Interviewer: The target is a MerR family transcriptional regulator from Hyphomicrobiales, possibly a single domain: MPTYAERCFSVEEAASLAGLRRGNLDVIIHRLKDGAECLFAGKRGGRRWFSIKDITVLAVARELERSGMVLLTAVAAAFEHLQQPPDPDAILIVPVGTVSTRSGRIIADRDVARLLVEKSQTLIPIGAIAGRVTEACAEMYKNAA

The starting antibody Fv is: VH: EVQLVESGGGLVQPGGSLRLSCAASGFYLILSEISWVRQAPGKGLEWVSVINIEDDTQYADSVKGRFTISRHNSKNTLYLQMNSLRAEDTAVYYCARLNNTKNVWGQGTTVTVSS VL: DIVMTQSPSFLSASVGDRVTITCRASQGISSDDFAWYQQKPGKAPKLLIYAADDLQSGVPSRFSGSGSGTEFTLTISSLQPEDFATYYCQQNDESYPITFGQGTKLEIK

The two are predicted to dock like this:
Amino acid sequence: MPTYAERCFSVEEAASLAGLRRGNLDVIIHRLKDGAECLFAGKRGGRRWFSIKDITVLAVARELERSGMVLLTAVAAAFEHLQQPPDPDAILIVPVGTVSTRSGRIIADRDVARLLVEKSQTLIPIGAIAGRVTEACAEMYKNAA
Amino acid sequence: EVQLVESGGGLVQPGGSLRLSCAASGFYLILSEISWVRQAPGKGLEWVSVINIEDDTQYADSVKGRFTISRHNSKNTLYLQMNSLRAEDTAVYYCARLNNTKNVWGQGTTVTVSS
Amino acid sequence: DIVMTQSPSFLSASVGDRVTITCRASQGISSDDFAWYQQKPGKAPKLLIYAADDLQSGVPSRFSGSGSGTEFTLTISSLQPEDFATYYCQQNDESYPITFGQGTKLEIK
Repeated sequence: MPTYAERCFSVEEAASLAGLRRGNLDVIIHRLKDGAECLFAGKRGGRRWFSIKDITVLAVARELERSGMVLLTAVAAAFEHLQQPPDPDAILIVPVGTVSTRSGRIIADRDVARLLVEKSQTLIPIGAIAGRVTEACAEMYKNAA
Repeated sequence: EVQLVESGGGLVQPGGSLRLSCAASGFYLILSEISWVRQAPGKGLEWVSVINIEDDTQYADSVKGRFTISRHNSKNTLYLQMNSLRAEDTAVYYCARLNNTKNVWGQGTTVTVSS
Repeated sequence: DIVMTQSPSFLSASVGDRVTITCRASQGISSDDFAWYQQKPGKAPKLLIYAADDLQSGVPSRFSGSGSGTEFTLTISSLQPEDFATYYCQQNDESYPITFGQGTKLEIK
């Protein structure tokens, strides 16, 4: 079982595990330019390798982009909150229409019913997403052995 | 550990120029929105400028046309080019990542504009 | 620009006191865009409270924030010697500029 940050999944595996078409992942890598190797995809032997962390960032960024966040901002917001494995019950709250990475906070899922809000919020279950990605990565790693 | 370290402050005459640097470690500037914030002696905090992830820039009215924010991603370094300096630009200049969950400020660098 | 006005500008209090600082915005802002900072002499500001009421990691539980719209408060429930500092409110709405209150200097009585 690889560690959270150990980069051992191929670009094809990472796209599948993140719920992305391969072409969409290629667009993200291209848009990040020099930053892609620094941020979540390193090269070894001419190929890019991805960690559970990197894949989870991509999965959460996908959810944020689907909620209306611009692609690179969504990647940055996801990256900010996923440098360590999140608590299983973690919910990321981002106001609808957010265009920056400054906004966002984490609450426990048990606290959602008591949430008082002034404007519409996007709720991303980052704990649940991270758990599902980790489990899928474990299955793929086991089957490759 | 996340860290911001400013440098390049000093004494300069009115109308002069100075370039401040802010070196980041423990995180990547390419995925960060970073601001310059200044504090004149004995005064409060004043936001000066920001560069976002999309390379969009914004400036306080007091510095528009005179200051330019930029970054060098491979050096993980932010810059503030300050031109046409005035006495009222005298301050400690901080670079700051103003995000909720990873709020980071440098130690500041002092700019003094005086004859 | 959103003008942030703190009250009081200066406060003298004793260790153990309950202290409240108020910040008023010139127009309504989302609680998500509001923060409180502490600054000690010679040091950079330190974030205490974000999203109006969320405590930053490592900040003692005696600090709390509340408010919405145009009025926000910072409360220190039992003042400690290390809490004597200047406090700033900040709004960082998606529209620029980002603005700070003028500051509240908290001194020992």

Where does it sit?

Designer: The heavy chain (HC) covers target helices bearing Leu72, Ala76, Phe79 and Glu80. The light chain (LC) faces target Arg105 and Lys119, and both chains meet target Arg102. Numbering is sequential along each chain. All structures and binding outcomes here are computed, not measured.

Interviewer: Take HC isoleucine 53 to phenylalanine with LC serine 31 to asparagine. Is this variant a weaker or stronger partner?

Designer: Weaker, the prediction says. In CDR-H2, the ring keeps isoleucine's contacts with target Leu72, Ala76 and Thr101 and adds Thr73. In CDR-L1, asparagine loses serine's side-chain hydrogen bond to target Glu118. Either mutation could be responsible.

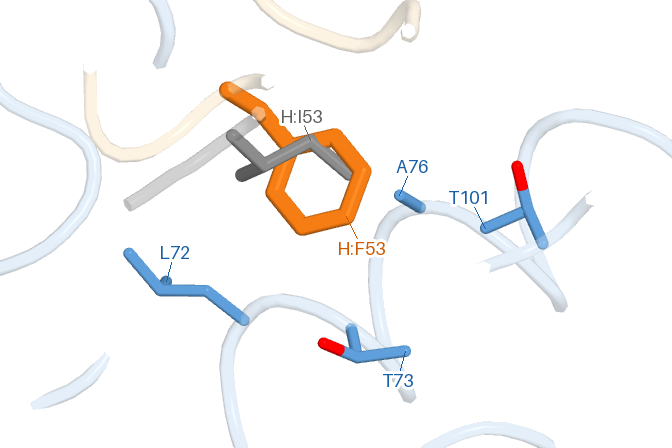
HC isoleucine 53 to phenylalanine beside target Leu72, Thr73, Ala76 and Thr101, with the old side chain gray, the new orange and the target blue. Dashes in these pictures mark polar contacts in a single prediction; the description keeps to bonds found in a majority of the models.

Interviewer: In the model, does HC arginine 97 to threonine tighten or loosen the complex?

Designer: It loosens it. This CDR-H3 arginine forms a salt bridge with target Glu80. Threonine cannot be placed confidently, but presumably lacks the reach and charge needed.

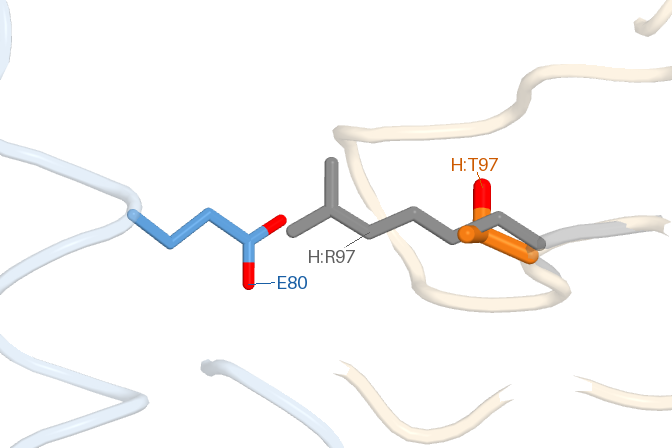
HC arginine 97 to threonine, with target Glu80.

Interviewer: True or false: HC asparagine 99 to leucine is predicted to bind less tightly than the running best, still the starting design.

Designer: True. Leucine packs against target Glu80, Thr101 and Arg102 but cannot make asparagine's hydrogen bond to Glu80. LC Tyr96 also loses its bond to target Arg102. This CDR-H3 position seems to need polarity.

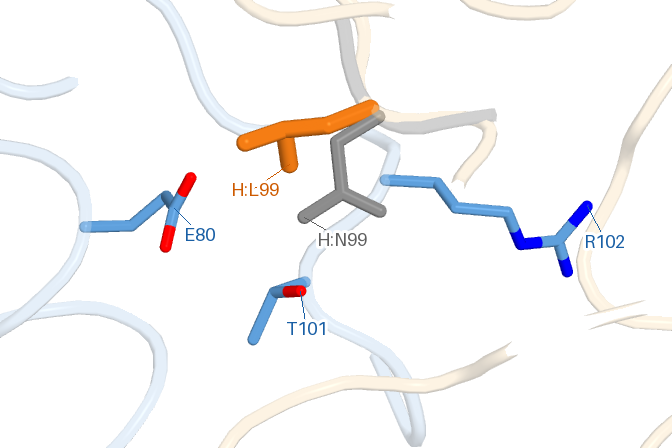
HC asparagine 99 to leucine, with target Glu80, Thr101 and Arg102.

Interviewer: Does LC serine 30 to lysine with LC isoleucine 98 to threonine gain or lose predicted affinity?

Designer: It loses a great deal. Ser30, in CDR-L1, rests against target Lys119, while Ile98, in CDR-L3, grazes target Arg102. Repulsion between lysines is plausible, but neither replacement is positioned reliably, so the cause stays open.

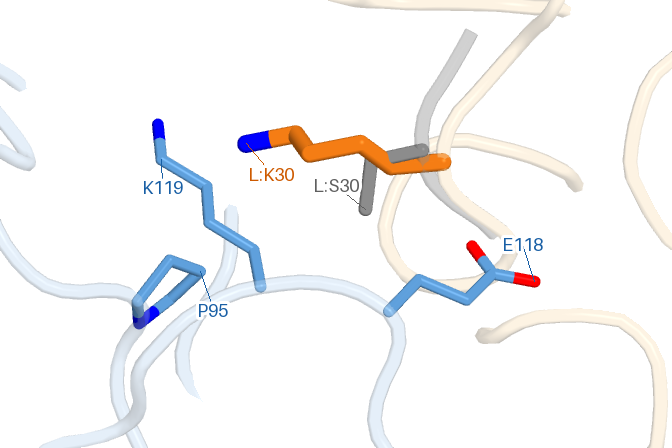
LC serine 30 to lysine, with target Pro95, Glu118 and Lys119.

Interviewer: Is the target expected to be bound less tightly after HC tyrosine 28 to threonine?

Designer: No, about equally. The CDR-H1 tyrosine packs against target Cys38, Leu39 and Phe79 and hydrogen-bonds to the Cys38 backbone. Threonine only brushes Cys38, so those contacts appear dispensable. Without a gain, tyrosine stays.

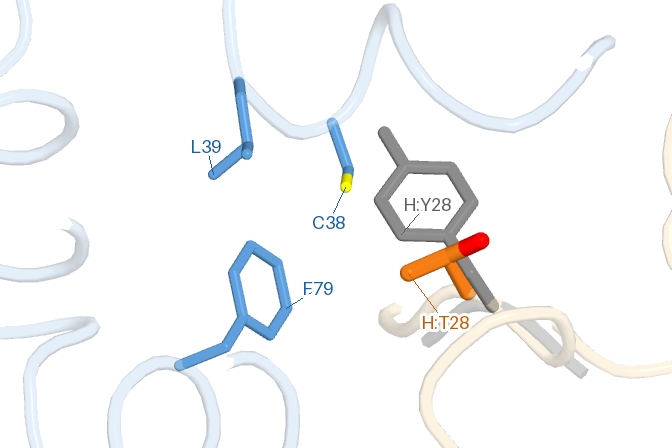
HC tyrosine 28 to threonine, with target Cys38, Leu39 and Phe79.

Interviewer: Does HC asparagine 100 to tyrosine make a weaker binder?

Designer: No, a stronger one in the model, and it becomes the running best. A backbone hydrogen bond from CDR-H3 to target Arg102 gives way to packing against Ser103, and HC Thr101 gains contact with target Glu80. The ring probably covers surface that asparagine cannot.

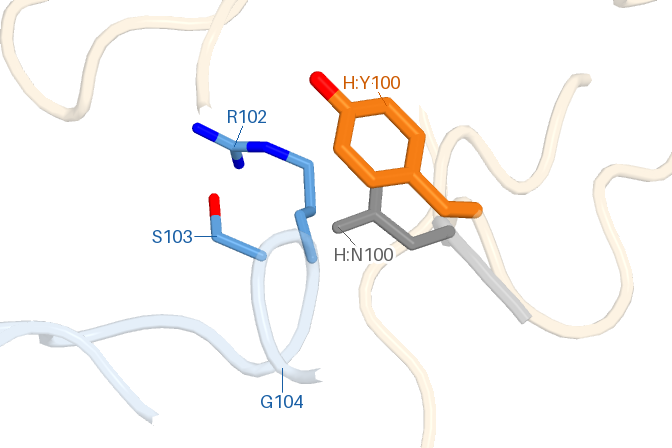
HC asparagine 100 to tyrosine, with target Arg102, Ser103 and Gly104.

Interviewer: Is the HC isoleucine 53 to valine variant a weaker or stronger partner?

Designer: Stronger, by prediction, so it carries forward. Valine still packs against target Leu72 and Ala76. Neighbouring HC Glu54 gains hydrogen bonds to target Thr73, although LC Asp33 loses one to target Ser103. A smaller side chain may let CDR-H2 settle closer.

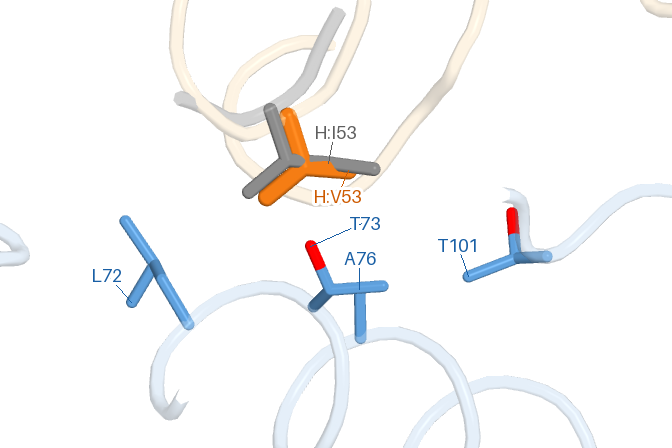
HC isoleucine 53 to valine, with target Leu72, Thr73, Ala76 and Thr101.

Interviewer: Do HC threonine 101 to asparagine and LC aspartate 32 to leucine together tighten or loosen the modelled complex?

Designer: They tighten it, and both join the running best. In CDR-H3, asparagine keeps the packing against target Glu80 and His81 and adds a hydrogen bond to Glu80. In CDR-L1, leucine trades a salt bridge to target Arg105 and a hydrogen bond to Gln121 for broad packing, including hydrophobic Ile93, Val94 and Pro95. HC Tyr100 also gains a bond to target His81. Both mutations look chemically suitable, but their shares cannot be separated.

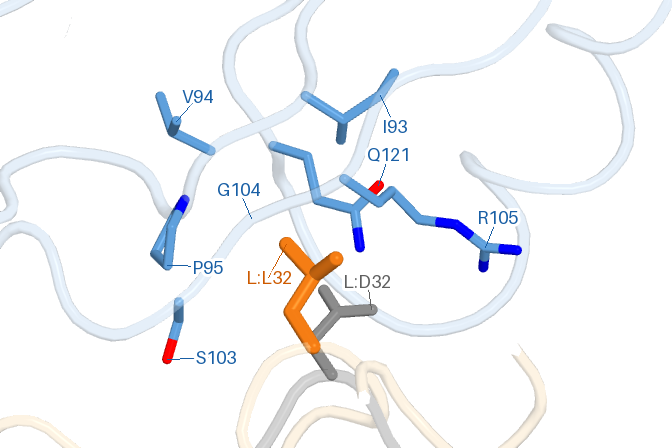
LC aspartate 32 to leucine, with target Ile93, Val94, Pro95, Arg105 and Gln121.

Interviewer: True or false: HC arginine 97 to phenylalanine lowers predicted affinity.

Designer: True. The salt bridge to target Glu80 disappears, and the ring finds no lasting contact. Since threonine also fares worse, positive charge seems to matter more here than bulk.

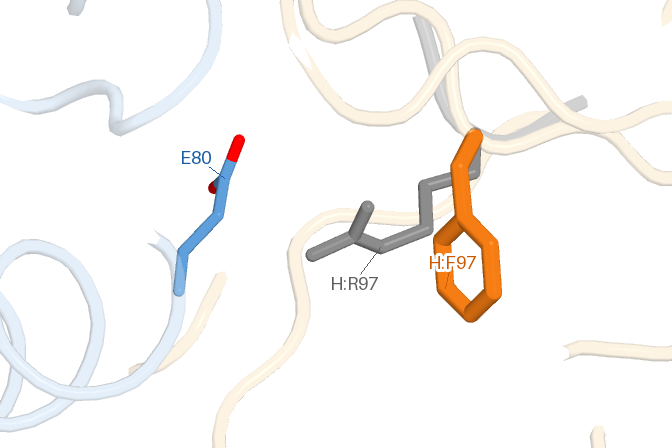
HC arginine 97 to phenylalanine, with target Glu80.

Interviewer: Does LC aspartate 93 to asparagine gain or lose affinity?

Designer: Neither; predicted affinity is roughly conserved, and aspartate stays. Both residues bond to target Arg102 through the CDR-L3 backbone, which probably explains why the charge matters little.

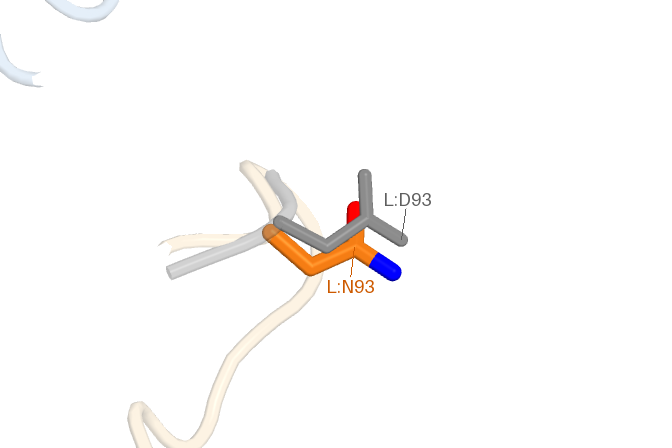
LC aspartate 93 to asparagine, with no target residue near enough to draw.

Interviewer: Will the target be bound less tightly after HC asparagine 99 to leucine with LC tyrosine 96 to glutamate?

Designer: Yes, far less tightly in the model. Asn99 now hydrogen-bonds to target Thr101, whereas leucine only packs against Glu80. In CDR-L3, Tyr96 bonds to and packs against target Arg102; glutamate, despite its complementary charge, makes no steady contact. Both losses may contribute.

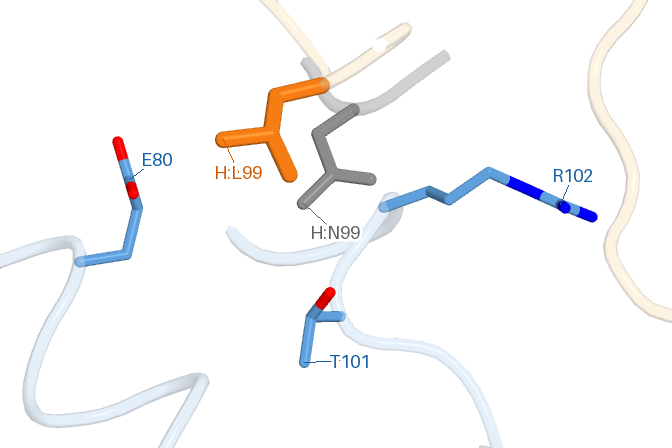
HC asparagine 99 to leucine, with target Glu80, Thr101 and Arg102.

Interviewer: Does HC leucine 31 to proline make a weaker binder?

Designer: Yes, it is predicted to be weaker. Proline keeps the packing against target Ala76 and Phe79 and adds Leu39. However, HC Tyr28 loses target Phe79, and HC Ile30 loses target Leu32. Proline's rigid backbone may reshape CDR-H1.

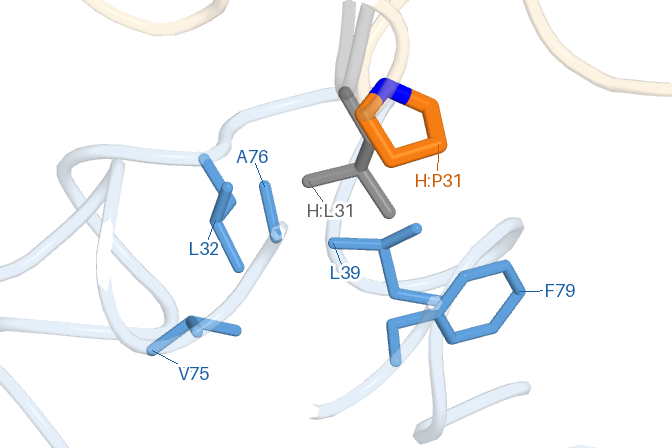
HC leucine 31 to proline, with target Leu39, Ala76 and Phe79.

Interviewer: Is HC asparagine 99 to phenylalanine with LC serine 30 to phenylalanine a weaker or stronger partner?

Designer: Much weaker, as computed. The HC ring packs against target Glu80 and Thr101 but forfeits the hydrogen bonds to Thr101, and HC Glu33 loses its salt bridge to target Arg102. The LC ring packs against target Glu118 and Lys119, which serine only skims. Added packing apparently cannot offset lost polar contacts, though neither mutation is isolated.

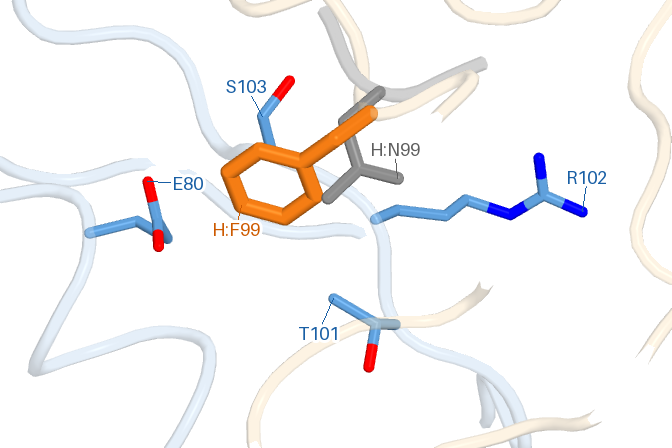
HC asparagine 99 to phenylalanine, with target Glu80, Thr101, Arg102 and Ser103.

Interviewer: Do HC tyrosine 100 to glycine and LC isoleucine 98 to leucine tighten or loosen the modelled complex?

Designer: They loosen it greatly. Tyr100 now bonds to target His81 and packs along Arg102 through Arg105; glycine keeps only a backbone bond to Arg102. HC Arg97 also loses its salt bridge. LC Leu98 packs against target Arg102 as isoleucine does, so the missing ring is the likelier cause, though unproven.

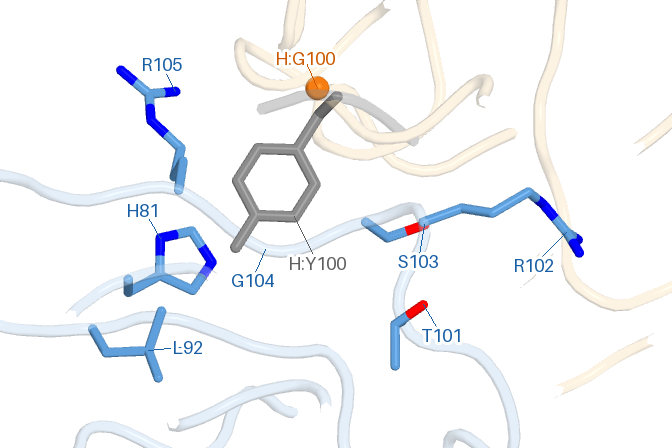
HC tyrosine 100 to glycine, with target His81 and Arg102 through Arg105.

Interviewer: True or false: LC aspartate 54 to glutamine with LC tyrosine 96 to glutamine is predicted to bind less tightly.

Designer: True. In CDR-L2, Gln54 gives up the salt bridge to target Arg105 and only grazes Arg114. Gln96 bonds to target Arg102 through its backbone, without tyrosine's packing. Either loss could explain the result.

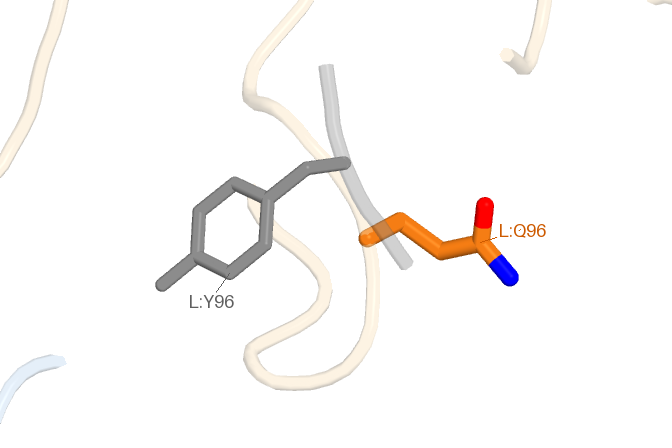
LC tyrosine 96 to glutamine, with the old binder overlaid on the new pose and no target residue near enough to draw.

Interviewer: Which design is best overall?

Designer: The one combining HC Val53, Tyr100 and Asn101 with LC Leu32. It is predicted to bind far better than the start, with a confidently modelled interface: VH: EVQLVESGGGLVQPGGSLRLSCAASGFYLILSEISWVRQAPGKGLEWVSVINVEDDTQYADSVKGRFTISRHNSKNTLYLQMNSLRAEDTAVYYCARLNYNKNVWGQGTTVTVSS VL: DIVMTQSPSFLSASVGDRVTITCRASQGISSLDFAWYQQKPGKAPKLLIYAADDLQSGVPSRFSGSGSGTEFTLTISSLQPEDFATYYCQQNDESYPITFGQGTKLEIK

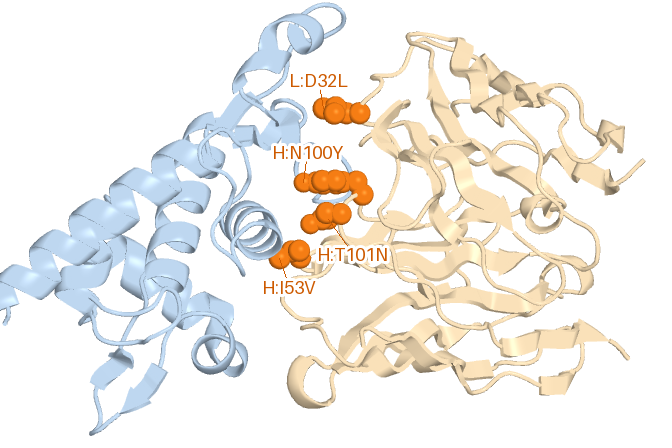
The final complex, with the target pale blue, the binder pale orange and changed side chains as orange spheres.

Interviewer: What does this target want from a binder?

Designer: The predictions favor a polar network supported by well-fitted packing. Target Glu80 suits a positive charge at HC 97, with HC Asn101 bonding alongside. Target Thr101 suits a small hydrogen-bonding residue at HC 99. Target Arg102 is held by HC Glu33, LC Tyr96 and the CDR-L3 backbone, and target Arg105 by aspartates in CDR-L2.

For packing, they favor tyrosine at HC 100, compact valine at HC 53 and leucine at HC 31. Leucine at LC 32 also fits, though its benefit appears only in a pair. HC 28 and LC 93 tolerate the substitutions tried.

They disfavor hydrophobic residues at HC 99, uncharged ones at HC 97 and proline at HC 31. On evidence from paired mutations only, also avoid removing the rings at HC 100 and LC 96 or enlarging LC 30.